# Shaping a minibinder for NATD1

The target is the protein NATD1 from Blattodea, the insect order of cockroaches and termites. Its binding site is a set of strands and adjoining loops, where hydrophobic side chains lie among acidic and other polar ones.

Target sequence: MLRCSARLLMKGVPNTNAADRGGLTKALSTKTFVVKHDDVNHMFYIELDNDVAFIQYDKFNNILDYNETQVPPAFQRRGIAQILAKAAFDHVVKNDLKMKVTCPYLQKYLEEHALPEYTSRIVE

The binder has 65 residues and meets this surface mainly through helices 2 and 3.

Starting binder: MERIPVAEAERIIREQYGGLVSPLFMKATLKILHRHPGTVPLREFRRLMRKLEDHARRQREAAAQ

Predicted structure:
Amino acid sequence: MLRCSARLLMKGVPNTNAADRGGLTKALSTKTFVVKHDDVNHMFYIELDNDVAFIQYDKFNNILDYNETQVPPAFQRRGIAQILAKAAFDHVVKNDLKMKVTCPYLQKYLEEHALPEYTSRIVE
Amino acid sequence: MERIPVAEAERIIREQYGGLVSPLFMKATLKILHRHPGTVPLREFRRLMRKLEDHARRQREAAAQ
């Protein structure tokens, strides 16, 4: 029985070590952006050369207030803000949390991606 | 109406929290501050200072473990 060939397209390089060597942007021409979550710093972020794209939040018990979103201008046409937004909202769903969405970009994202699992967890 | 020069806000932040917060958090904070050309509302500066103080406390608590 033959294996499904659709999985053969994942021939990318392991990118964990290459990201530490400073060659980030040229590796990005064929890659996915990796979102990291720093629970101590209260942020979801992607490291970009000598810059950072992030969503930052304040935490009050089980409520996260997503109040800051920044993507460097040179990287804005690459879907990075959408990747960050999805990671942030999925985190709230996965961990049975609630959220406030006070950042205008993220409010607009939710207008376009109004999934019930996200919107049911928004508090005023 | 009360505003503070961004350069002065940055100097205060680095002076009071340099070495007390992670380099990543400092970078993010300064990027938020630098969204403001020239001056920043005083209430926004106070909000950033509160975030820095909360982070510094969390860093101390994490390091004690």
């Amino acid at each position: 029985m033959l294996r499904c060939s659709a999985r053969l397209l994942m021939k990318g390089v392991p990118n964990t070590n290459a990201a530490d060597r400073g060659g980030l942007t040229k590796a990005l021409s064929t890659k996915t952006f990796v979102v990291k979550h720093d629970d101590v710093n209260h942020m979801f972020y992607i490291e970009l050369d000598n810059d950072v794209a992030f969503i930052q939040y304040d935490k009050f018990n089980n409520i996260l207030d997503y109040n800051e979103t920044q993507v460097p201008p040179a990287f804005q046409r690459r879907g990075i803000a959408q990747i960050l937004a999805k990671a942030a909202f999925d985190h709230v769903v996965k961990n049975d949390l609630k959220m406030k969405v006070t950042c205008p970009y993220l409010q607009k994202y939710l207008e376009e991606h109004a999934l019930p699992e996200y919107t049911s967890r928004i508090v005023e | 109406m009360e505003r503070i020069p961004v350069a002065e806000a940055e100097r205060i932040i680095r002076e009071q929290y340099g070495g007390l917060v992670s380099p990543l958090f400092m970078k993010a904070t300064l990027k938020i501050l630098h969204r403001h050309p020239g001056t920043v509302p005083l209430r926004e500066f106070r909000r950033l200072m509160r975030k820095l103080e909360d982070h510094a406390r969390r860093q101390r608590e994490a390091a004690a473990q």

Each round mutates the template, the best design so far, and mutations carry forward only when the variant outperforms it. All structures and binding effects here are computed, and confirming them would take experiments.

## Helix 2 and the strand surface

Round 1. Binder K31, in helix 2, forms a salt bridge with target D51, packs against V52, F54 and Q70, and makes a backbone hydrogen bond to Q70. What does K31->T do?

Result: The variant outperforms the start in silico and becomes the template. T31 keeps only target F54 and Q70, while binder R47 gains contact with target R3 and binder R35 loses its salt bridge to E68. These contacts do not readily explain the gain.

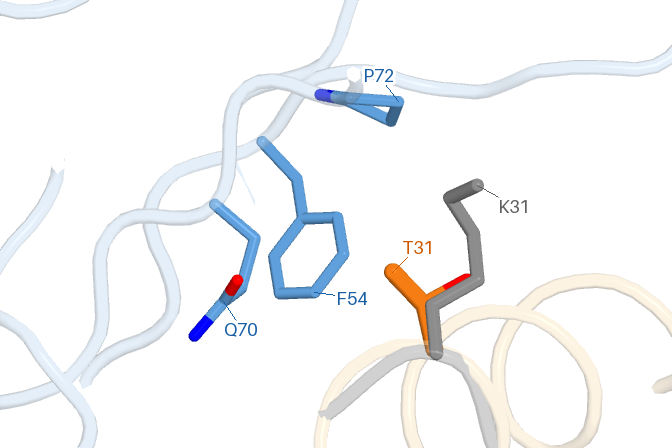
K31->T near target F54, Q70 and P72, with the old binder laid onto the new pose (old side chain gray, new orange, target residues blue). These views use one predicted model apiece and draw its polar contacts as dashes; the text follows the consensus of the predictions, so the two can differ.

Round 2. Binder K27, in helix 2, hydrogen-bonds to the backbone of target N50 and rests on V52, while Q59, in helix 3, grazes target V40. How do K27->L and Q59->E fare?

Result: The pair underperforms in silico. L27 lies against target D51 and V52, and E59 brushes N41. Leucine's side chain cannot supply the hydrogen bond to N50, which may account for the decline.

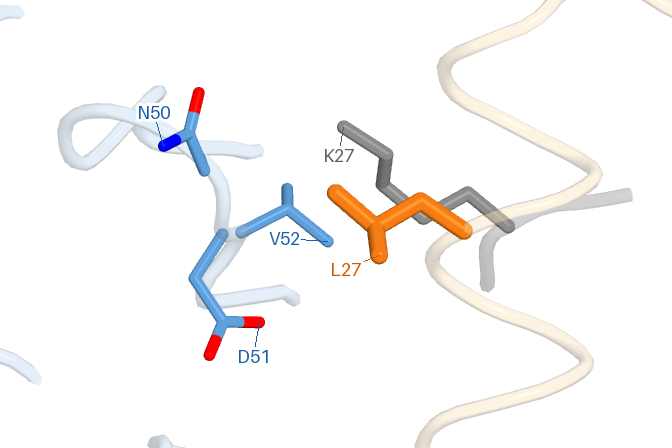
K27->L beside target N50, D51 and V52.

Round 3. Binder L24, in helix 2, sits against target M43 and Y45. R47, in helix 3, pairs with target E68 and touches the like-charged R3. What follows from L24->Y with R47->Y?

Result: This variant underperforms heavily in silico, and no reliable pose emerges. Crowding at 24 or the loss of a salt bridge at 47 could be responsible.

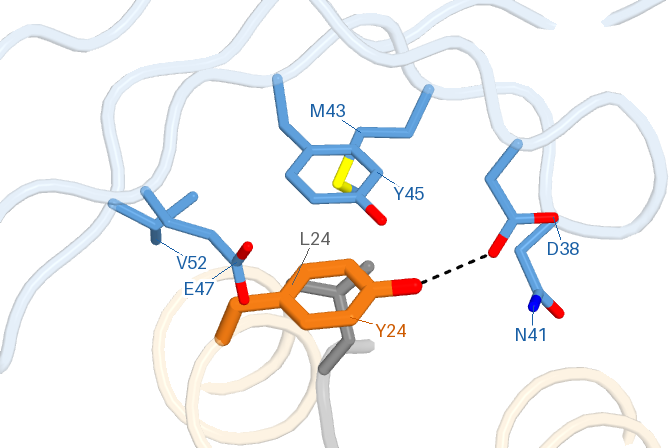
L24->Y among target residues including M43, Y45 and V52.

Round 4. Binder E44, in helix 3, touches target R3. What if E44->P accompanies L24->R, which replaces the leucine lying on target M43 and Y45?

Result: The design underperforms by a wide margin in silico and cannot be placed with confidence. Arginine brings charge to a hydrophobic contact and proline can disrupt a helix, so either may be at fault.

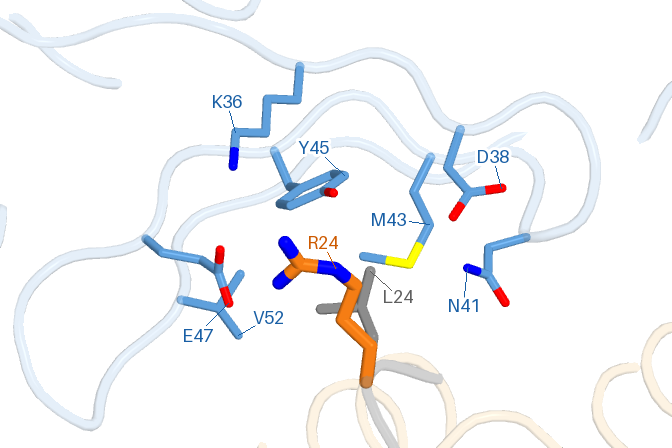
L24->R, laid onto the earlier design's pose, near target D38, M43, Y45 and E47.

## The V40 and N41 loop and the F54 patch

Round 5. Binder H36, in a loop, has no lasting target contact, and Q59 only skims target V40. What comes of H36->W and Q59->W?

Result: The variant roughly matches the template in silico and is not kept. W36 finds no steady partner and W59 still only skims V40, so the added bulk seems unused. Binder R35 trades packing on target Q70 for a salt bridge with E68.

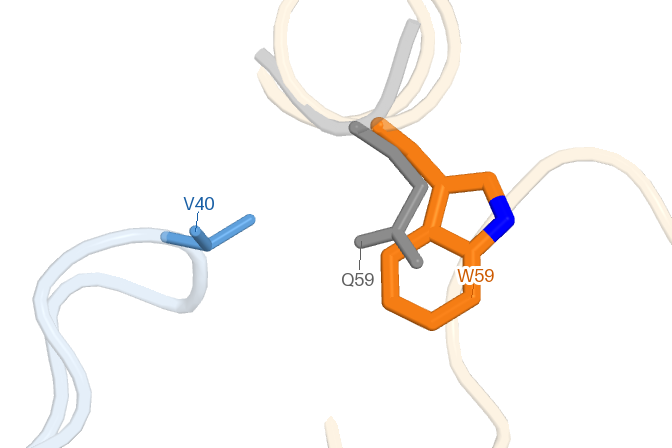
Q59->W beside target V40.

Round 6. Binder F25, in helix 2, leans on target N41, and Q59 lightly touches V40. How does F25->T work with Q59->E?

Result: Together they outperform the template in silico, and both join T31. T25 hardly reaches N41, but E59 now hydrogen-bonds to it. A carboxylate suits asparagine's amide, although this bond is absent in round 2 and neither mutation can take sole credit.

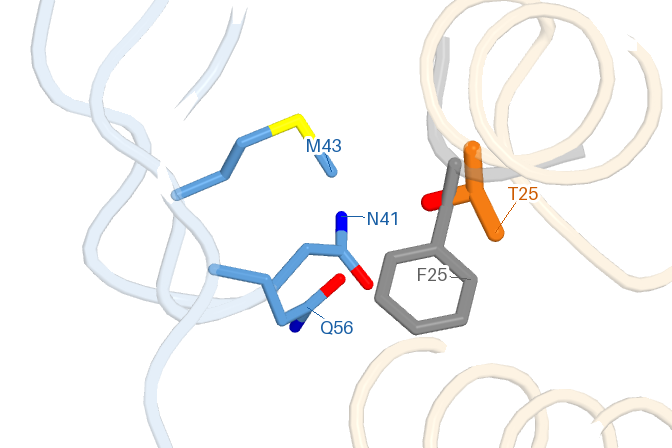
F25->T with target N41, M43 and Q56.

Round 7. Binder T25 grazes target N41, and T31 rests on F54. What happens when T25->F and T31->K restore the starting residues?

Result: In silico, the variant underperforms sharply. F25 meets target N41 and Q56, and K31 regains D51 and V52. However, binder I32 loses target Q70, and R58 and A62 lose V40, suggesting a less favorable overall seating.

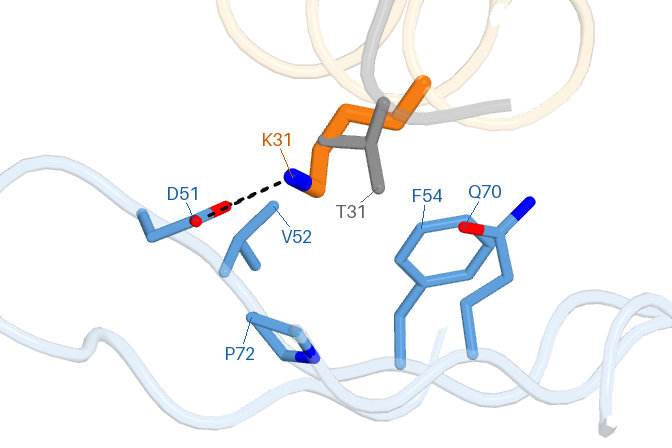
T31->K near target D51, V52, F54 and Q70.

Round 8. Binder H55, in helix 3, lies against target N41 and hydrogen-bonds to N41 and Q56, while T31 contacts F54. What do T31->K and H55->L do?

Result: They underperform greatly in silico, leaving the pose uncertain. Losing histidine's hydrogen bonds may matter in this setting, but there are no dependable contacts to check.

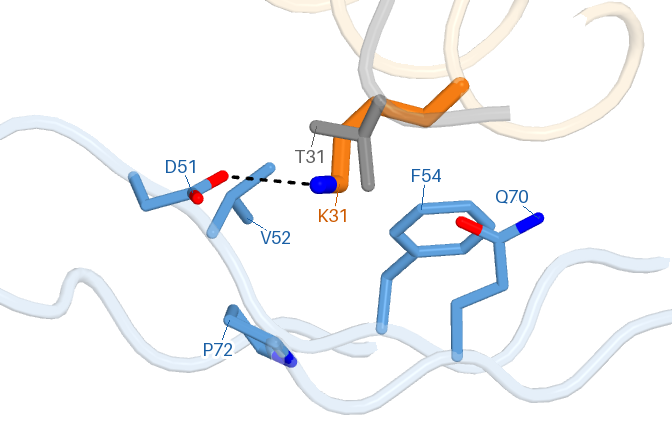
T31->K with target D51, V52, F54, Q70 and P72.

Round 9. Near the end of helix 3, binder E59 hydrogen-bonds to target N41 and A62 touches V40. How do E59->D and A62->G compare?

Result: The variant underperforms severely in silico, with no trustworthy pose. Aspartate may be too short to reach N41, while glycine removes a packing methyl group and tends to loosen helices.

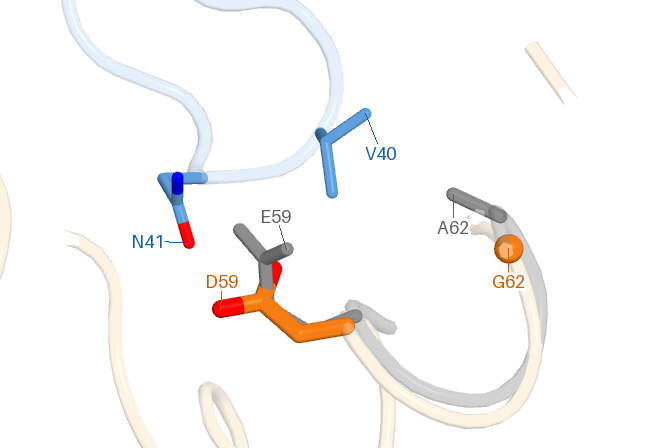
E59->D and A62->G beside target V40 and N41.

Round 10. Binder T31 still rests on target F54, and H55 bonds to N41 and Q56. What does T31->Q with H55->L yield?

Result: This pair outperforms in silico, so the template now carries T25, Q31, L55 and E59. Q31 touches target V52 and hydrogen-bonds to its backbone, and L55 lies against N41. Binder R35 and K51 gain hydrogen bonds to target Q70 and the Y57 backbone, respectively. Only position 31 differs from round 8, so glutamine is favored over lysine here, perhaps for its bond to V52.

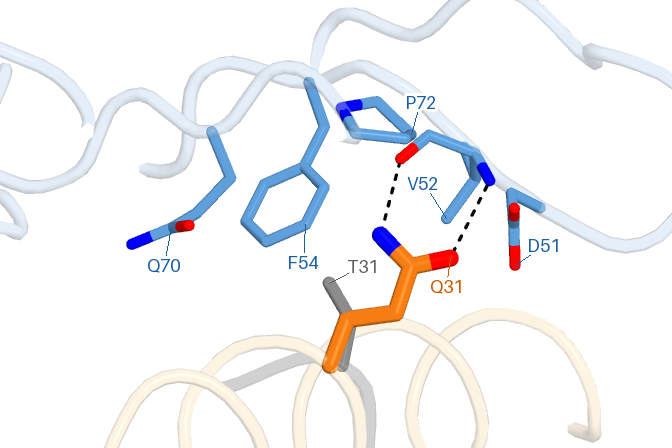
T31->Q near target D51, V52, F54 and Q70.

## The hydrophobic center and its polar rim

Round 11. Binder L24 contacts target M43 and Y45, and R35, further along helix 2, touches and hydrogen-bonds to Q70. What is the effect of L24->W and R35->K?

Result: The combination underperforms strongly in silico. W24 meets target Y45, E47 and V52 but leaves M43, and K35 touches Q70 without the hydrogen bond. Binder E59 also comes close to the like-charged target D38, so the large ring may be shifting the binder.

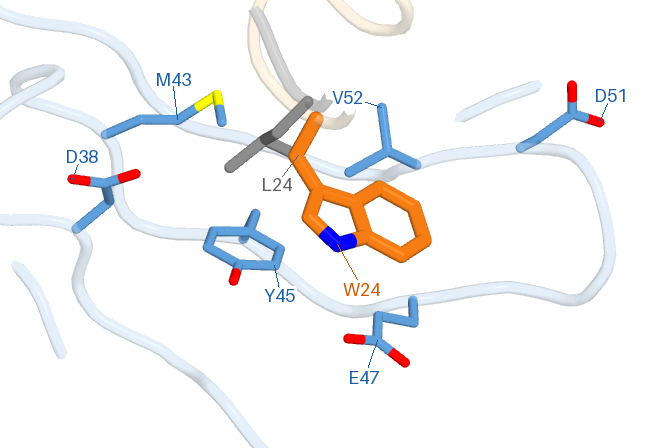
L24->W among target M43, Y45, E47 and V52.

Round 12. Binder K51, in helix 3, lies along target Q56, hydrogen-bonds to the Y57 backbone and forms a salt bridge with D58. What does K51->R change?

Result: Alone, this mutation underperforms by a large margin in silico. R51 keeps Q56 and D58, but hydrogen-bonds to Q56 and the N41 backbone in place of Y57. The charge is unchanged, so lysine's smaller tip probably fits better.

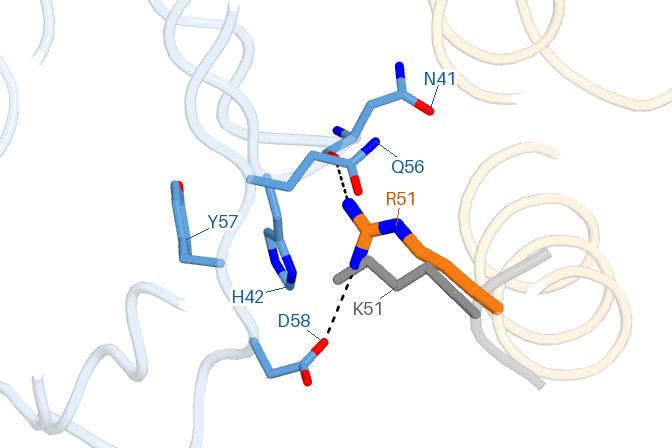
K51->R with target N41, Q56, Y57 and D58.

Round 13. Binder I32, in helix 2, nestles against target F54, E68 and Q70, and R35 hydrogen-bonds to Q70. How do I32->A and R35->W fare?

Result: They underperform heavily in silico. A32 scarcely reaches Q70, W35 spreads over Q70, P72 and P73, and binder A28 loses target M43. New contact at the edge apparently cannot replace packing at the center.

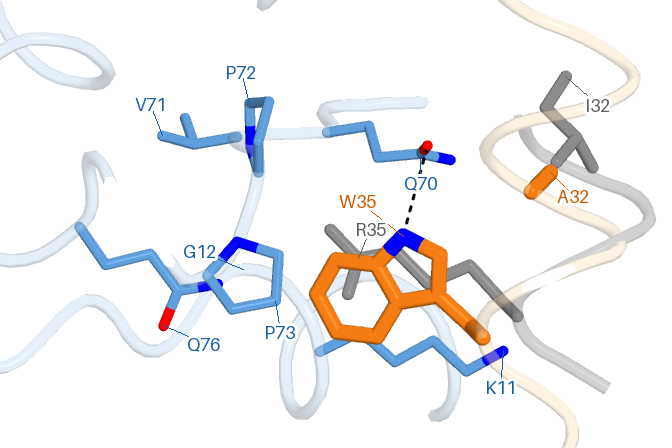
R35->W and I32->A near target Q70, V71, P72 and P73.

Round 14. Binder Q31 bonds to the backbone of target V52, and K51 engages Q56, Y57 and D58. What about Q31->A with K51->R?

Result: The design underperforms steeply in silico, and its placement is unresolved. Arginine already does poorly alone, so any further cost of removing glutamine's hydrogen bond is unclear.

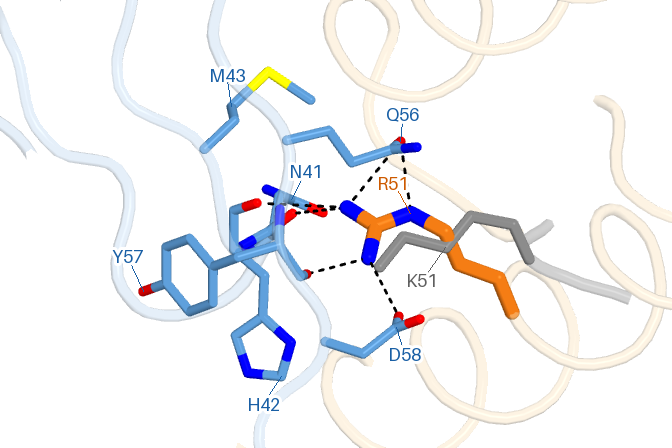
K51->R beside target H42, Q56, Y57 and D58.

Round 15. Binder S22, in a loop, brushes target N41, while I32 contacts F54, E68 and Q70. Where do S22->N and I32->V lead?

Result: In silico, this variant greatly underperforms. N22 only grazes target D38 and N41, and binder V32 keeps F54 and Q70 but loses E68. Binder K51 and R58 also lose hydrogen bonds to the target backbone. Isoleucine's extra carbon may help seat the binder, though N22 could share the blame.

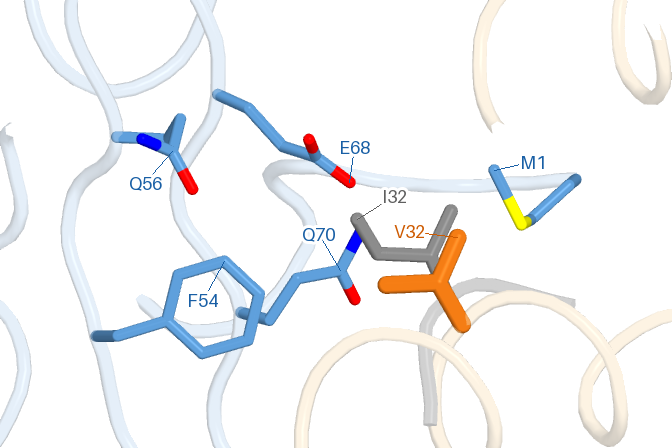
I32->V near target F54, Q56, E68 and Q70.

Round 16. Binder L24 remains against target M43 and Y45. What does L24->Y do by itself?

Result: It underperforms drastically in silico and gives no reliable pose. Tyrosine alone is therefore enough to spoil this template. Together with the arginine and tryptophan variants, this suggests little tolerance for side chains larger or more polar than leucine.

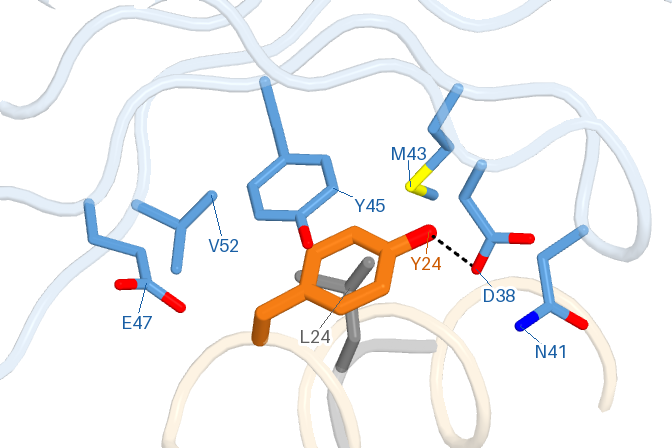
L24->Y with target M43, Y45, E47 and V52.

Round 17. Binder T25 now hydrogen-bonds to target N41, and Q31 to the V52 backbone. What do T25->F and Q31->K bring?

Result: The pair outperforms the template in silico and is kept. F25 covers target D38, N41 and Y45. K31 forms a salt bridge with D51, lies across V52 and F54, and makes a backbone hydrogen bond to Q70. Broader aromatic packing and charge pairing plausibly both contribute. This sequence differs from round 7 only by L55, and from round 8 only by F25, so these positions appear to depend on one another.

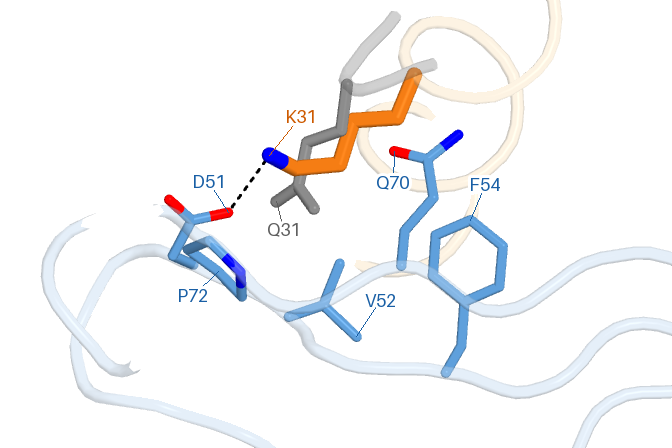
Q31->K near target D51, V52, F54 and Q70.

## The whole interface

The round 17 design is the overall best and far outperforms the start in silico, although its only net mutations are H55->L and Q59->E.

Final binder: MERIPVAEAERIIREQYGGLVSPLFMKATLKILHRHPGTVPLREFRRLMRKLEDLARREREAAAQ

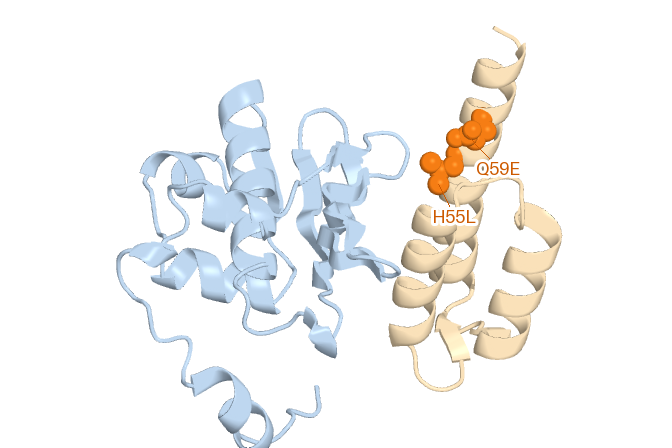
The final complex, with the target pale blue, the binder pale orange and side chains that differ from the start as orange spheres.

On helix 2, the predictions favor closely fitted hydrophobic side chains. In the confidently modelled final interface, binder L24 meets target Y45, E47 and V52, A28 sits on M43 and F54, and I32 lies against F54, Q56 and E68.

Around this center, they favor basic residues facing the target's acids: binder K31 with D51, R35 with E68, R47 and K51 with D58, and R58 with D38. Binder K27 and K51 add hydrogen bonds to the target backbone at N50 and Y57.

At the target's V40 and N41 loop, the favored residue is leucine at binder position 55, combined with F25 and K31. These are best judged as a set, since glutamine does better than lysine at 31 when 25 is threonine. E59 is retained, but it is not a main final contact and its own contribution is unclear.

The predictions argue against larger or more polar residues at 24 and against arginine at 51. Less certainly, because these mutations come in pairs, they also discourage shrinking I32, replacing K27 with leucine, shortening E59, and putting proline or glycine into helix 3.